Q: The target is a STAS/SEC14 domain-containing protein from Pontibacter.

Target sequence: MRTKTFEKVLDSEYVTIRHCPDERLLWNEWKGAIPSGKLRAAVRFASEYVAANNIELILADFSRMHAPSREDQVWIARTGARILQHSKLRKVANLTSSDIFGQIALETIYDIAAETPLPCEVRNFISEQSAAEWLYSKER

Starting minibinder: NKEEEREKKLKNIKKNYKELLKLVQELGSEEEVEELKKIWEEFQKNKDSEESQEKILRTFKRRLRRVLEKADKKEEEEEEEQ

The two are predicted to dock like this:
């Protein structure tokens, strides 16, 4: 990640979204306890950006983020899946901490998102290095 | 440093226990509460073992998933009754 050229496309107190056009890669960093309205707006922006810019790879770093409410988890899952189902997305690597609440929230989001066929494979990691290795591997 | 990382992991494990116990007290049975307390007491005997730390986090995660599923079913039943 550090050797790639990124453009910041969103930068706020709660989220930084970076785009590497050469790699069709989005790197999203989320932090803190994000108010519902701001969380939903940022998720919508990121999802729409993926669709509009032919993003194929996402590294989503949730390791510093508090688990969102159940209502927000459901909203994120369904809104994200609806926008992303016809995108060029191939792989999503999610980075979490060892906190079980964050891990379960993420699993719940993707279990709900699976109600809609997505074009991508999703894997969860604690190690940024492992996430990057998988993201750029030829394995599906 | 490894000592600081170990202390942070143990602090996280204790935090997850307290949060999970609160949820199980609110949403689970008395039997589930006592079982979780016994699991915690047993963990304290080997809390410095990496294997034990990983095992208890997996156990907490499974129990958290279970109690959240109970909450979802209870909410569905209340909505259907209204």
């Amino acid at each position: 990640m550090r050797t790639k050229t990124f453009e910041k496309v969103l930068d706020s107190e709660y989220v930084t979204i970076r785009h590497c056009p050469d790699e069709r890669l989005l790197w999203n960093e989320w932090k803190g306890a994000i108010p519902s309205g701001k969380l939903r707006a940022a998720v919508r922006f990121a999802s729409e950006y993926v669709a509009a810019n032919n993003i194929e790879l996402i590294l989503a770093d949730f390791s510093r983020m508090h688990a969102p409410s159940r209502e927000d988890q459901v909203w994120i899952a369904r809104t994200g899946a609806r926008i992303l189902q016809h995108s060029k997305l191939r792989k999503v690597a999610n980075l979490t901490s060892s906190d079980i609440f964050g891990q379960i929230a993420l699993e719940t989001i993707y279990d709900i998102a699976a109600e809609t066929p997505l074009p991508c494979e999703v894997r969860n990691f604690i190690s940024e290095q492992s996430a990057a290795e998988w993201l750029y591997s030829k394995e599906r | 440093n490894k000592e600081e990382e170990r202390e942070k992991k143990l602090k996280n494990i204790k935090k997850n226990y307290k949060e999970l116990l609160k949820l199980v007290q609110e949403l689970g049975s008395e039997e589930e509460v006592e079982e979780l307390k016994k699991i915690w007491e047993e963990f304290q005997k080997n809390k410095d073992s990496e294997e034990s730390q990983e095992k208890i986090l997996r156990t907490f995660k499974r129990r958290l998933r279970r109690v959240l599923e109970k909450a979802d079913k209870k909410e569905e039943e209340e909505e259907e009754e209204q």

Every structure here is computed, and every verdict on binding is a prediction from a modelled interface, not a measurement.

What does K61R+L64F do to the binder?

A: It comes out far behind in the prediction. Both positions are on binder helix 3. In the starting design, K61 lies against target I100 and I104, hydrogen-bonds to Q103 and forms a salt bridge with E107, while L64 nestles against I100, F101 and I104. The mutant has no reliable placement on the target. Larger side chains may crowd this patch, but neither swap can be singled out.

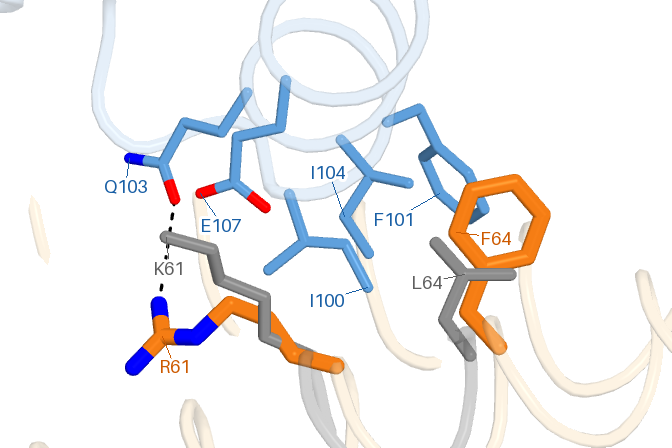
K61R+L64F near target I100, F101, Q103, I104 and E107, with old side chains in gray, new ones in orange and target residues in blue. Only one of the repeated predictions is pictured each time, with dashes for its possible hydrogen bonds; the discussion ignores those that don't recur across predictions.

Q: What about E19Q+L64F+R65A?

A: This ranks far lower than the parent, with no dependable pose. E19, on helix 1, rests against target F101 close to the acidic D99, so a neutral glutamine could ease repulsion. However, alanine is too short and uncharged to replace R65's packing against I104 and salt bridge with E107. L64F recurs too, which makes it a suspect.

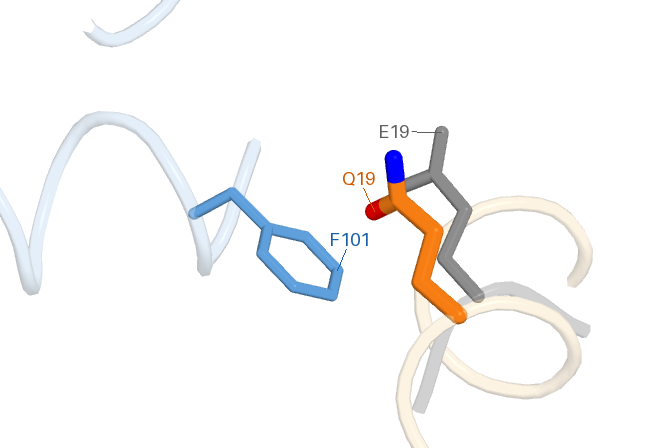
E19Q beside target F101, with the mutant overlaid on the parent's pose.

Q: And W40Y alone?

A: It comes out ahead in the prediction and becomes the parent. Position 40 is on helix 2, and neither tryptophan nor tyrosine makes lasting contact with the target. The smaller aromatic ring might suit the binder's own fold, but the contacts don't explain the gain.

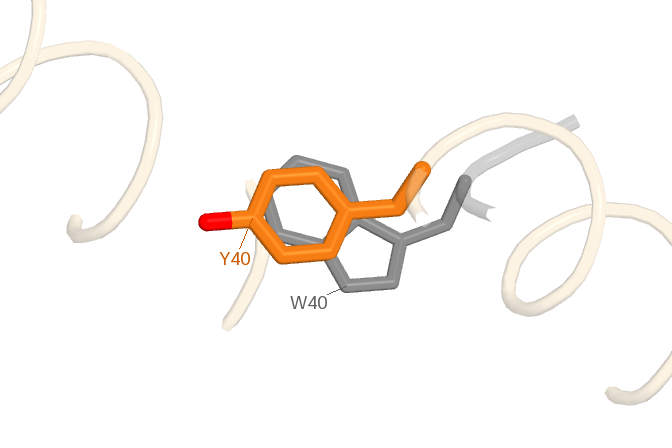
W40Y, with no target residue near enough to draw.

Q: How does E19R+L57F+D72T fare?

A: It ranks lower, so the parent stays. R19 turns the like-charge pairing with target D99 into a salt bridge and still rests against F101. On helix 3, F57 presses against S98, I100 and Q103, where leucine only grazed S98 and I100. T72 touches R70 but loses the aspartate's salt bridge, and binder N16 trades a hydrogen bond with D99 for one with the S98 backbone. Attractive new contacts need not add up to a better design, and which swap costs most is unclear.

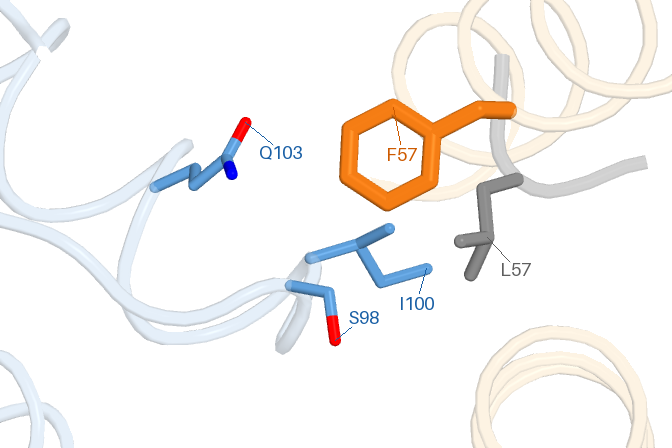
L57F with target S98, I100 and Q103.

Q: What happens with N12Q+R65K?

A: The prediction puts it ahead, and both swaps carry forward. On helix 1, Q12 still lies against target loop residues S98 and D99, though without N12's hydrogen bond to the S98 backbone. Binder N16 now bonds to that backbone instead of D99, and L57 settles against S98. K65 keeps arginine's packing against I104 and salt bridge with E107. The loop may fit better, but the swaps' contributions can't be separated.

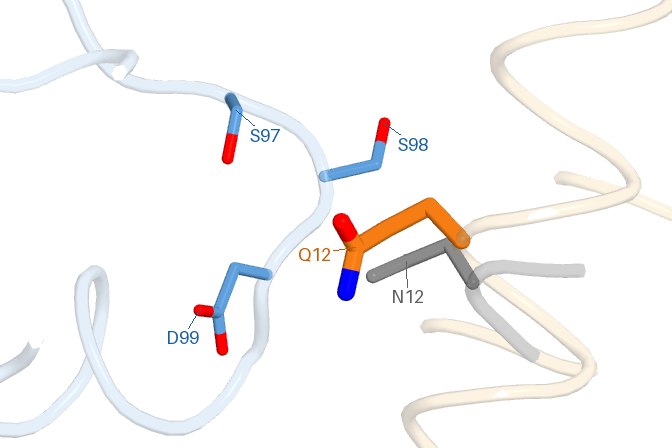
N12Q beside target S97, S98 and D99.

Q: What does N16D do?

A: It ranks far lower. The parent's N16, on helix 1, hydrogen-bonds to the backbone of target S98 and I100 and lies against I100. Aspartate keeps the I100 contacts but loses the S98 bond and brings a negative charge close to D99. Binder L57 also leaves S98, and E19 is no longer close to D99. Since the two side chains are nearly the same shape, the likely causes are repulsion and the loss of the amide's hydrogen-bond donor.

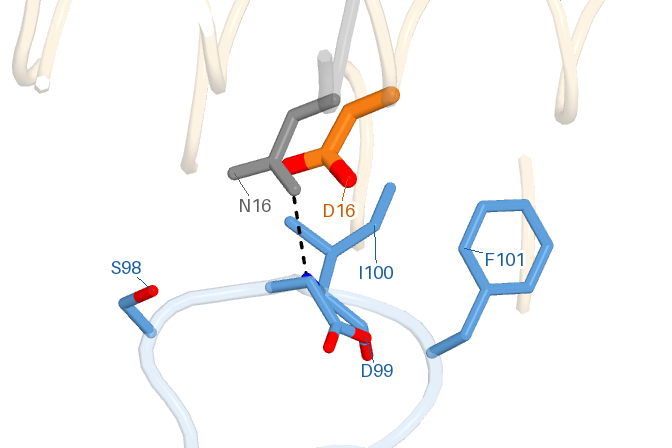
N16D with target S98, D99, I100 and F101.

Q: And D72N?

A: It comes out about level, and the parent is kept. D72, on helix 3, forms a salt bridge with target R70, which the neutral asparagine only brushes. Binder N16 switches from the S98 backbone back to D99, and L57 eases off S98. The salt bridge appears dispensable, perhaps because exposed charges are already well satisfied by water.

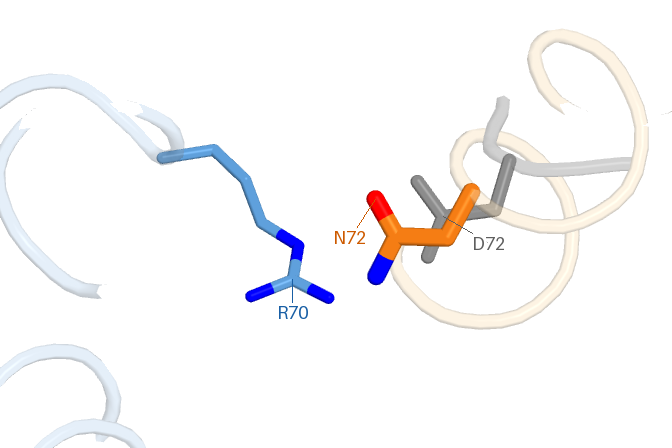
D72N beside target R70.

Q: How about K9T+K22E+Q25E?

A: The ranking hardly moves, so none of these is adopted. All are on helix 1. Position 9 only skims target S98, as lysine or threonine, and positions 22 and 25 make no persistent contact before or after. Added negative charge seems tolerable at these sites away from the target.

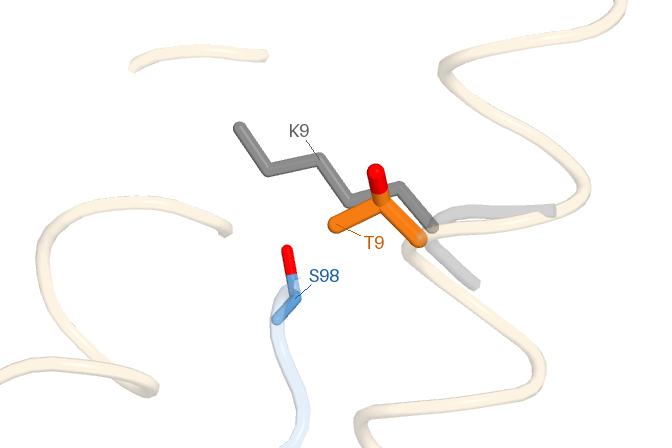
K9T near target S98.

Q: What comes of K9E+Q12S+N46D?

A: This mutant falls far behind in the prediction. S12 hydrogen-bonds to target S98 but gives up glutamine's packing against S98 and D99. E9 loses lysine's faint touch on S98, and binder L57 also comes off that residue. Position 46, on helix 2, stays clear of the target. Thinner coverage of the loop, or extra negative charge near an acidic site, could be responsible.

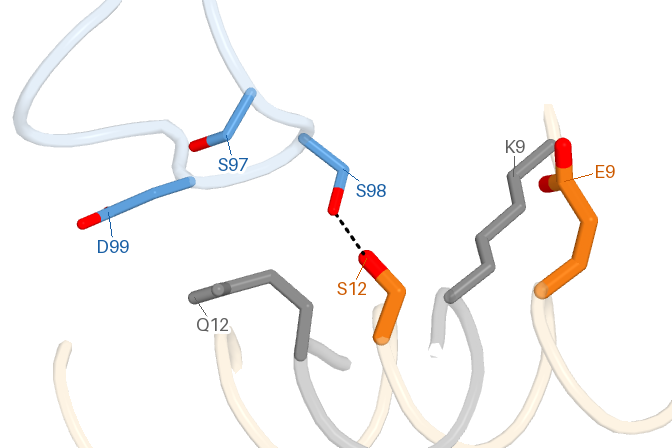
Q12S and K9E near target S97, S98 and D99.

Q: And K9M+N16T+K61D?

A: It ranks far lower, and no trustworthy pose emerges. K9 had only slight contact to lose, but the other swaps alter well-connected residues. Threonine lacks the amide that N16 offers the target backbone. Aspartate at 61 removes the long chain lying against I100 and I104 and would put an acid where E107 had a positive partner. Either change could plausibly be damaging.

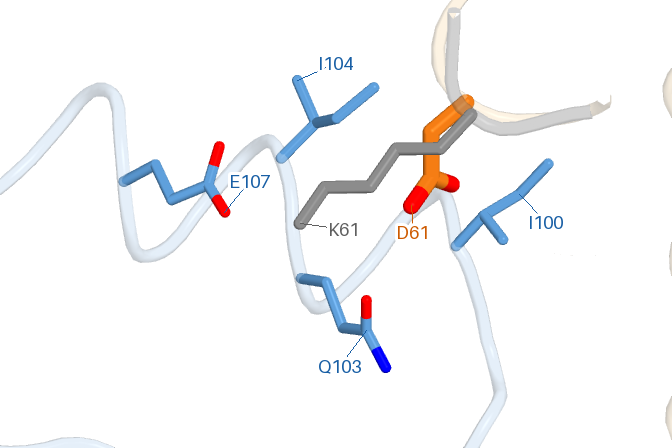
K61D with target I100, Q103, I104 and E107, the mutant superimposed on the parent's pose.

Q: What does K73E change?

A: It is roughly tied with the parent, which stays. Position 73, on helix 3, has no steady hold on the target with either charge. Although it neighbors D72, it seems to have little part in the interface.

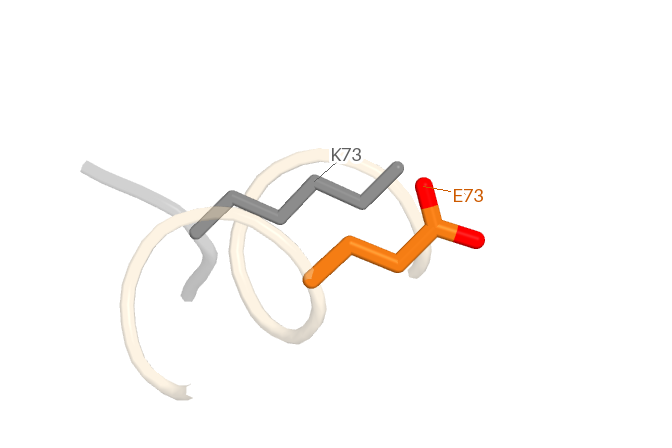
K73E, with no target residue within drawing range.

Q: How does L64I+K65L do?

A: The prediction leaves it far behind, without a credible pose. Isoleucine is as large and hydrophobic as leucine, but it branches closer to the backbone and may fit differently against target I100, F101 and I104. Leucine at 65 might still cover I104, but cannot form a salt bridge with E107. Shape, charge or both may be at fault.

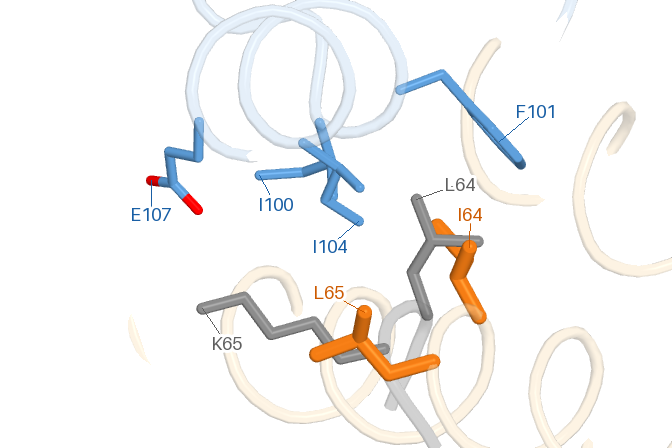
L64I+K65L with target I100, F101, I104 and E107.

Q: What about E19T+L64M?

A: It also ranks far lower, and its placement is uncertain. Threonine removes the charge near target D99 but has less reach toward F101. Methionine replaces the branched leucine at the hydrophobic patch with a longer, flexible chain. Every mutant altering L64 so far has done badly, though always with other swaps present.

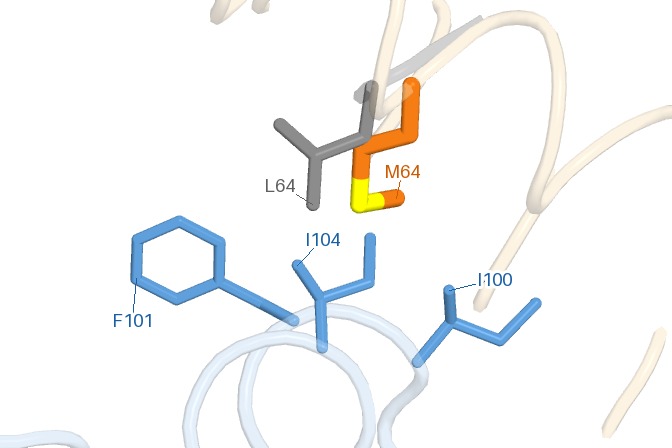
L64M against target I100, F101 and I104.

Q: And N16T+L57S+K65R?

A: This one comes out far behind in the prediction. T16 still touches target I100 but loses the backbone hydrogen bonds to S98 and I100. The small S57 no longer rests against S98 and merely grazes I100. R65 keeps lysine's contacts with I104 and E107, so the weakened hold around the loop is the likelier explanation.

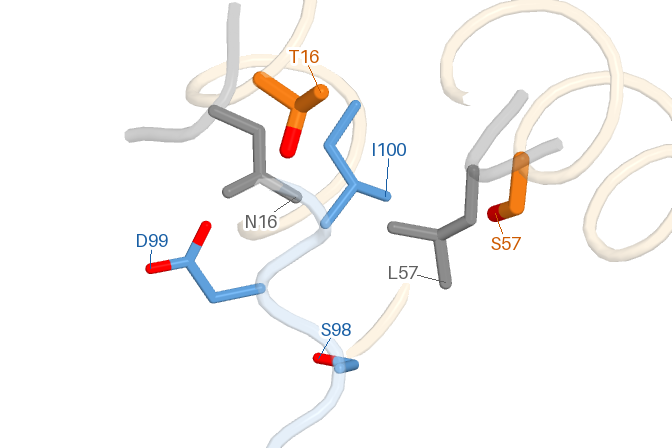
N16T and L57S with target S98, D99 and I100.

Q: What does N16W+F60V+K65V give?

A: It ranks far below the parent, with no pose to rely on. Tryptophan puts a bulky ring where a small amide bonded to the target backbone. Valine at 65 cannot pair with E107. F60, on helix 3, only brushes I100, though shrinking it might disturb the binder's own packing. The blame can't be divided among them.

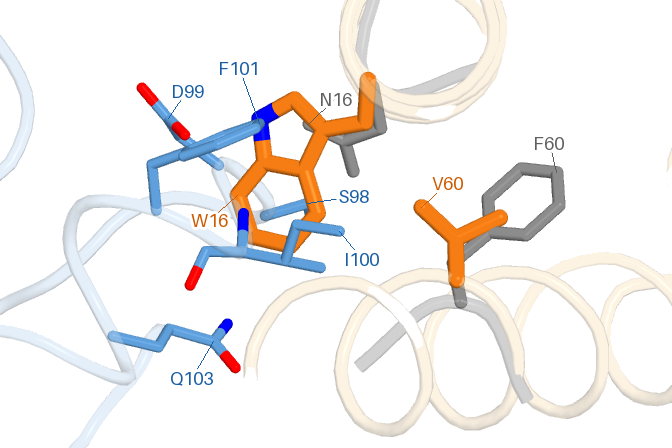
N16W and F60V near target S98, D99, I100, F101 and Q103, with the mutant placed on the parent's pose.

Q: How does L20G+L68P fare?

A: It lands far behind in the prediction. L20, on helix 1, and L68, on helix 3, only skim target F101 and I104, respectively. G20 still skims F101, while P68 touches R70. Elsewhere, binder L23 loses its packing against F101, L57 leaves S98 and joins F60 against I100, and N16 trades the S98 backbone for D99. Glycine and proline both tend to destabilize helices, so the framework holding the interface may be compromised.

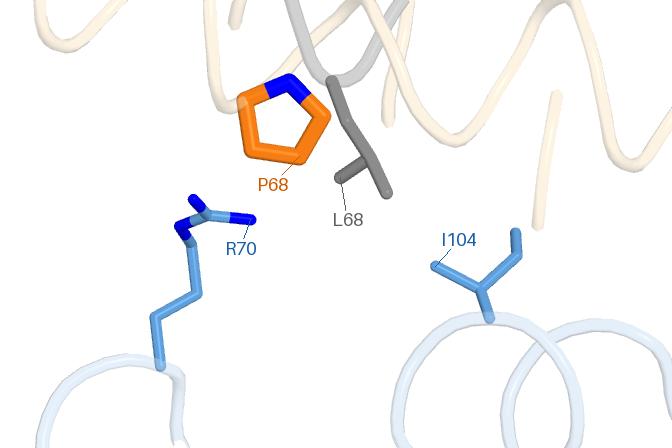
L68P with target R70 and I104.

Q: What does L64M do by itself?

A: It ranks far lower. Methionine lies against target I100, F101 and I104 just as leucine does, so the list of partners doesn't explain the drop. Leucine's particular shape presumably fits better. This swap is harmful even alone, so it could account for the result of E19T+L64M.

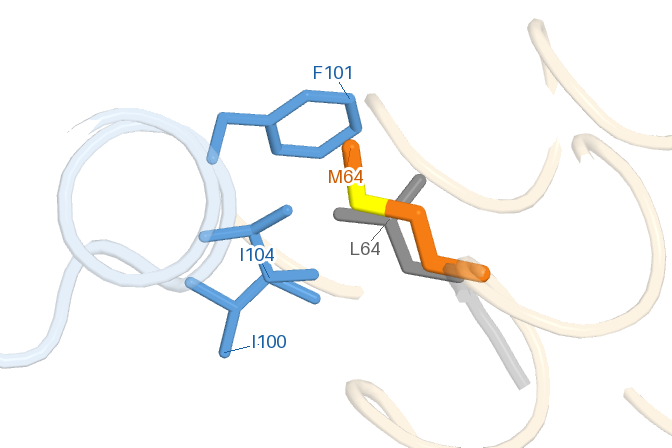
L64M with target I100, F101 and I104.

Q: And E19V+L23V+L64M?

A: The prediction places it far behind, with no convincing pose. E19 and L23 both rest against target F101 from helix 1, and the shorter valines may not reach it. Because L64M is so costly on its own, this says little about either valine.

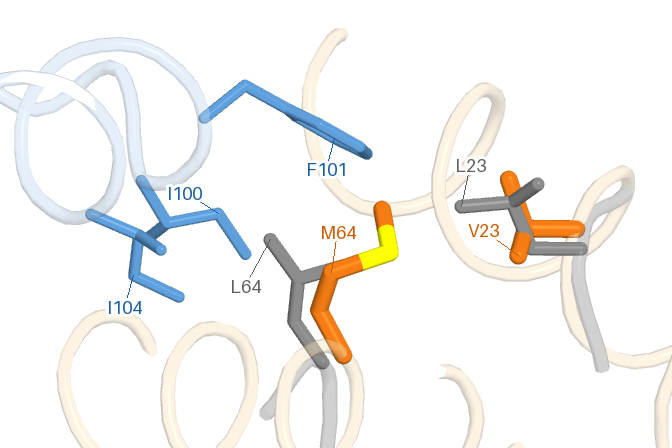
L64M and L23V near target I100, F101 and I104, with the mutant overlaid on the parent's pose.

Q: What happens with K11A+F60M+K65R?

A: It ranks higher and becomes the parent. Position 11, on helix 1, has no lasting target contact before or after. M60 brushes target I100 much as phenylalanine did, and R65 retains the packing against I104 and the salt bridge with E107. The contacts don't explain the gain. Alanine's preference for helices or altered internal packing might help, but no single swap can take the credit.

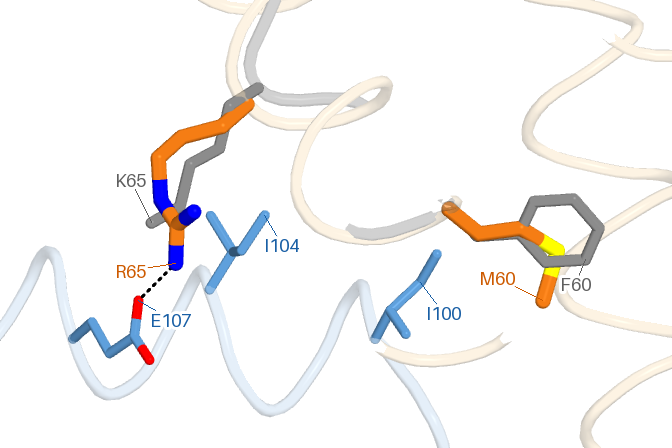
K65R and F60M with target I100, I104 and E107.

Q: Which design is best overall?

A: That latest parent, which comes out far ahead of the start in the prediction and has a confidently modelled interface. It carries K11A+N12Q+W40Y+F60M, with position 65 back to its original arginine.

Final sequence: NKEEEREKKLAQIKKNYKELLKLVQELGSEEEVEELKKIYEEFQKNKDSEESQEKILRTMKRRLRRVLEKADKKEEEEEEEQ

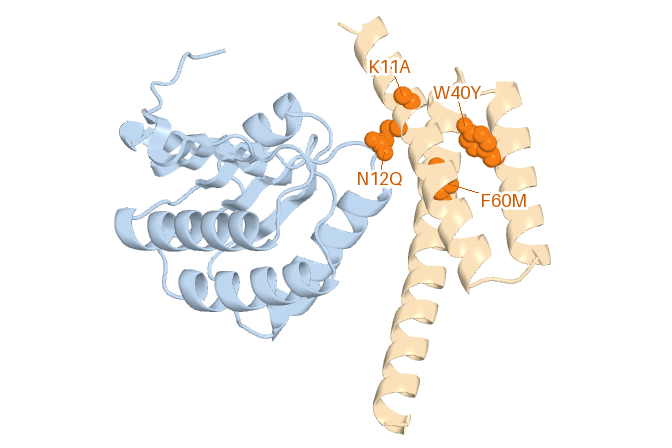
The whole final complex, with the target in pale blue, the binder in pale orange and side chains that differ from the start as orange spheres.

Q: What does this target want from a binder?

A: The predictions favor a close fit around target I100, F101 and I104. Binder position 64 is best left as leucine: methionine alone is very costly, and mutants containing phenylalanine or isoleucine there also rank far lower. Beside it, the favored designs have long, positive side chains that cover I104 and reach E107, with lysine at 61 and lysine or arginine at 65. L23 and E19 rest against F101, and no mutant that removes E19's charge comes out ahead, although each has other swaps.

At the S98 and D99 loop, the predictions favor a neutral amide, N16, that can hydrogen-bond to the backbone, with Q12 and L57 packed alongside. The salt bridge from binder D72 to target R70 appears optional, and positions 22, 25 and 73 tolerate glutamate. Residues with little or no target contact can still matter, as W40Y shows.

The predictions argue against an acid at 16 or a reshaped side chain at 64. Less directly, since these swaps come in combinations, they argue against losing the positive charge at 61 or 65, shrinking 12 or 57 to serine, and putting glycine or proline into the helices that carry the interface.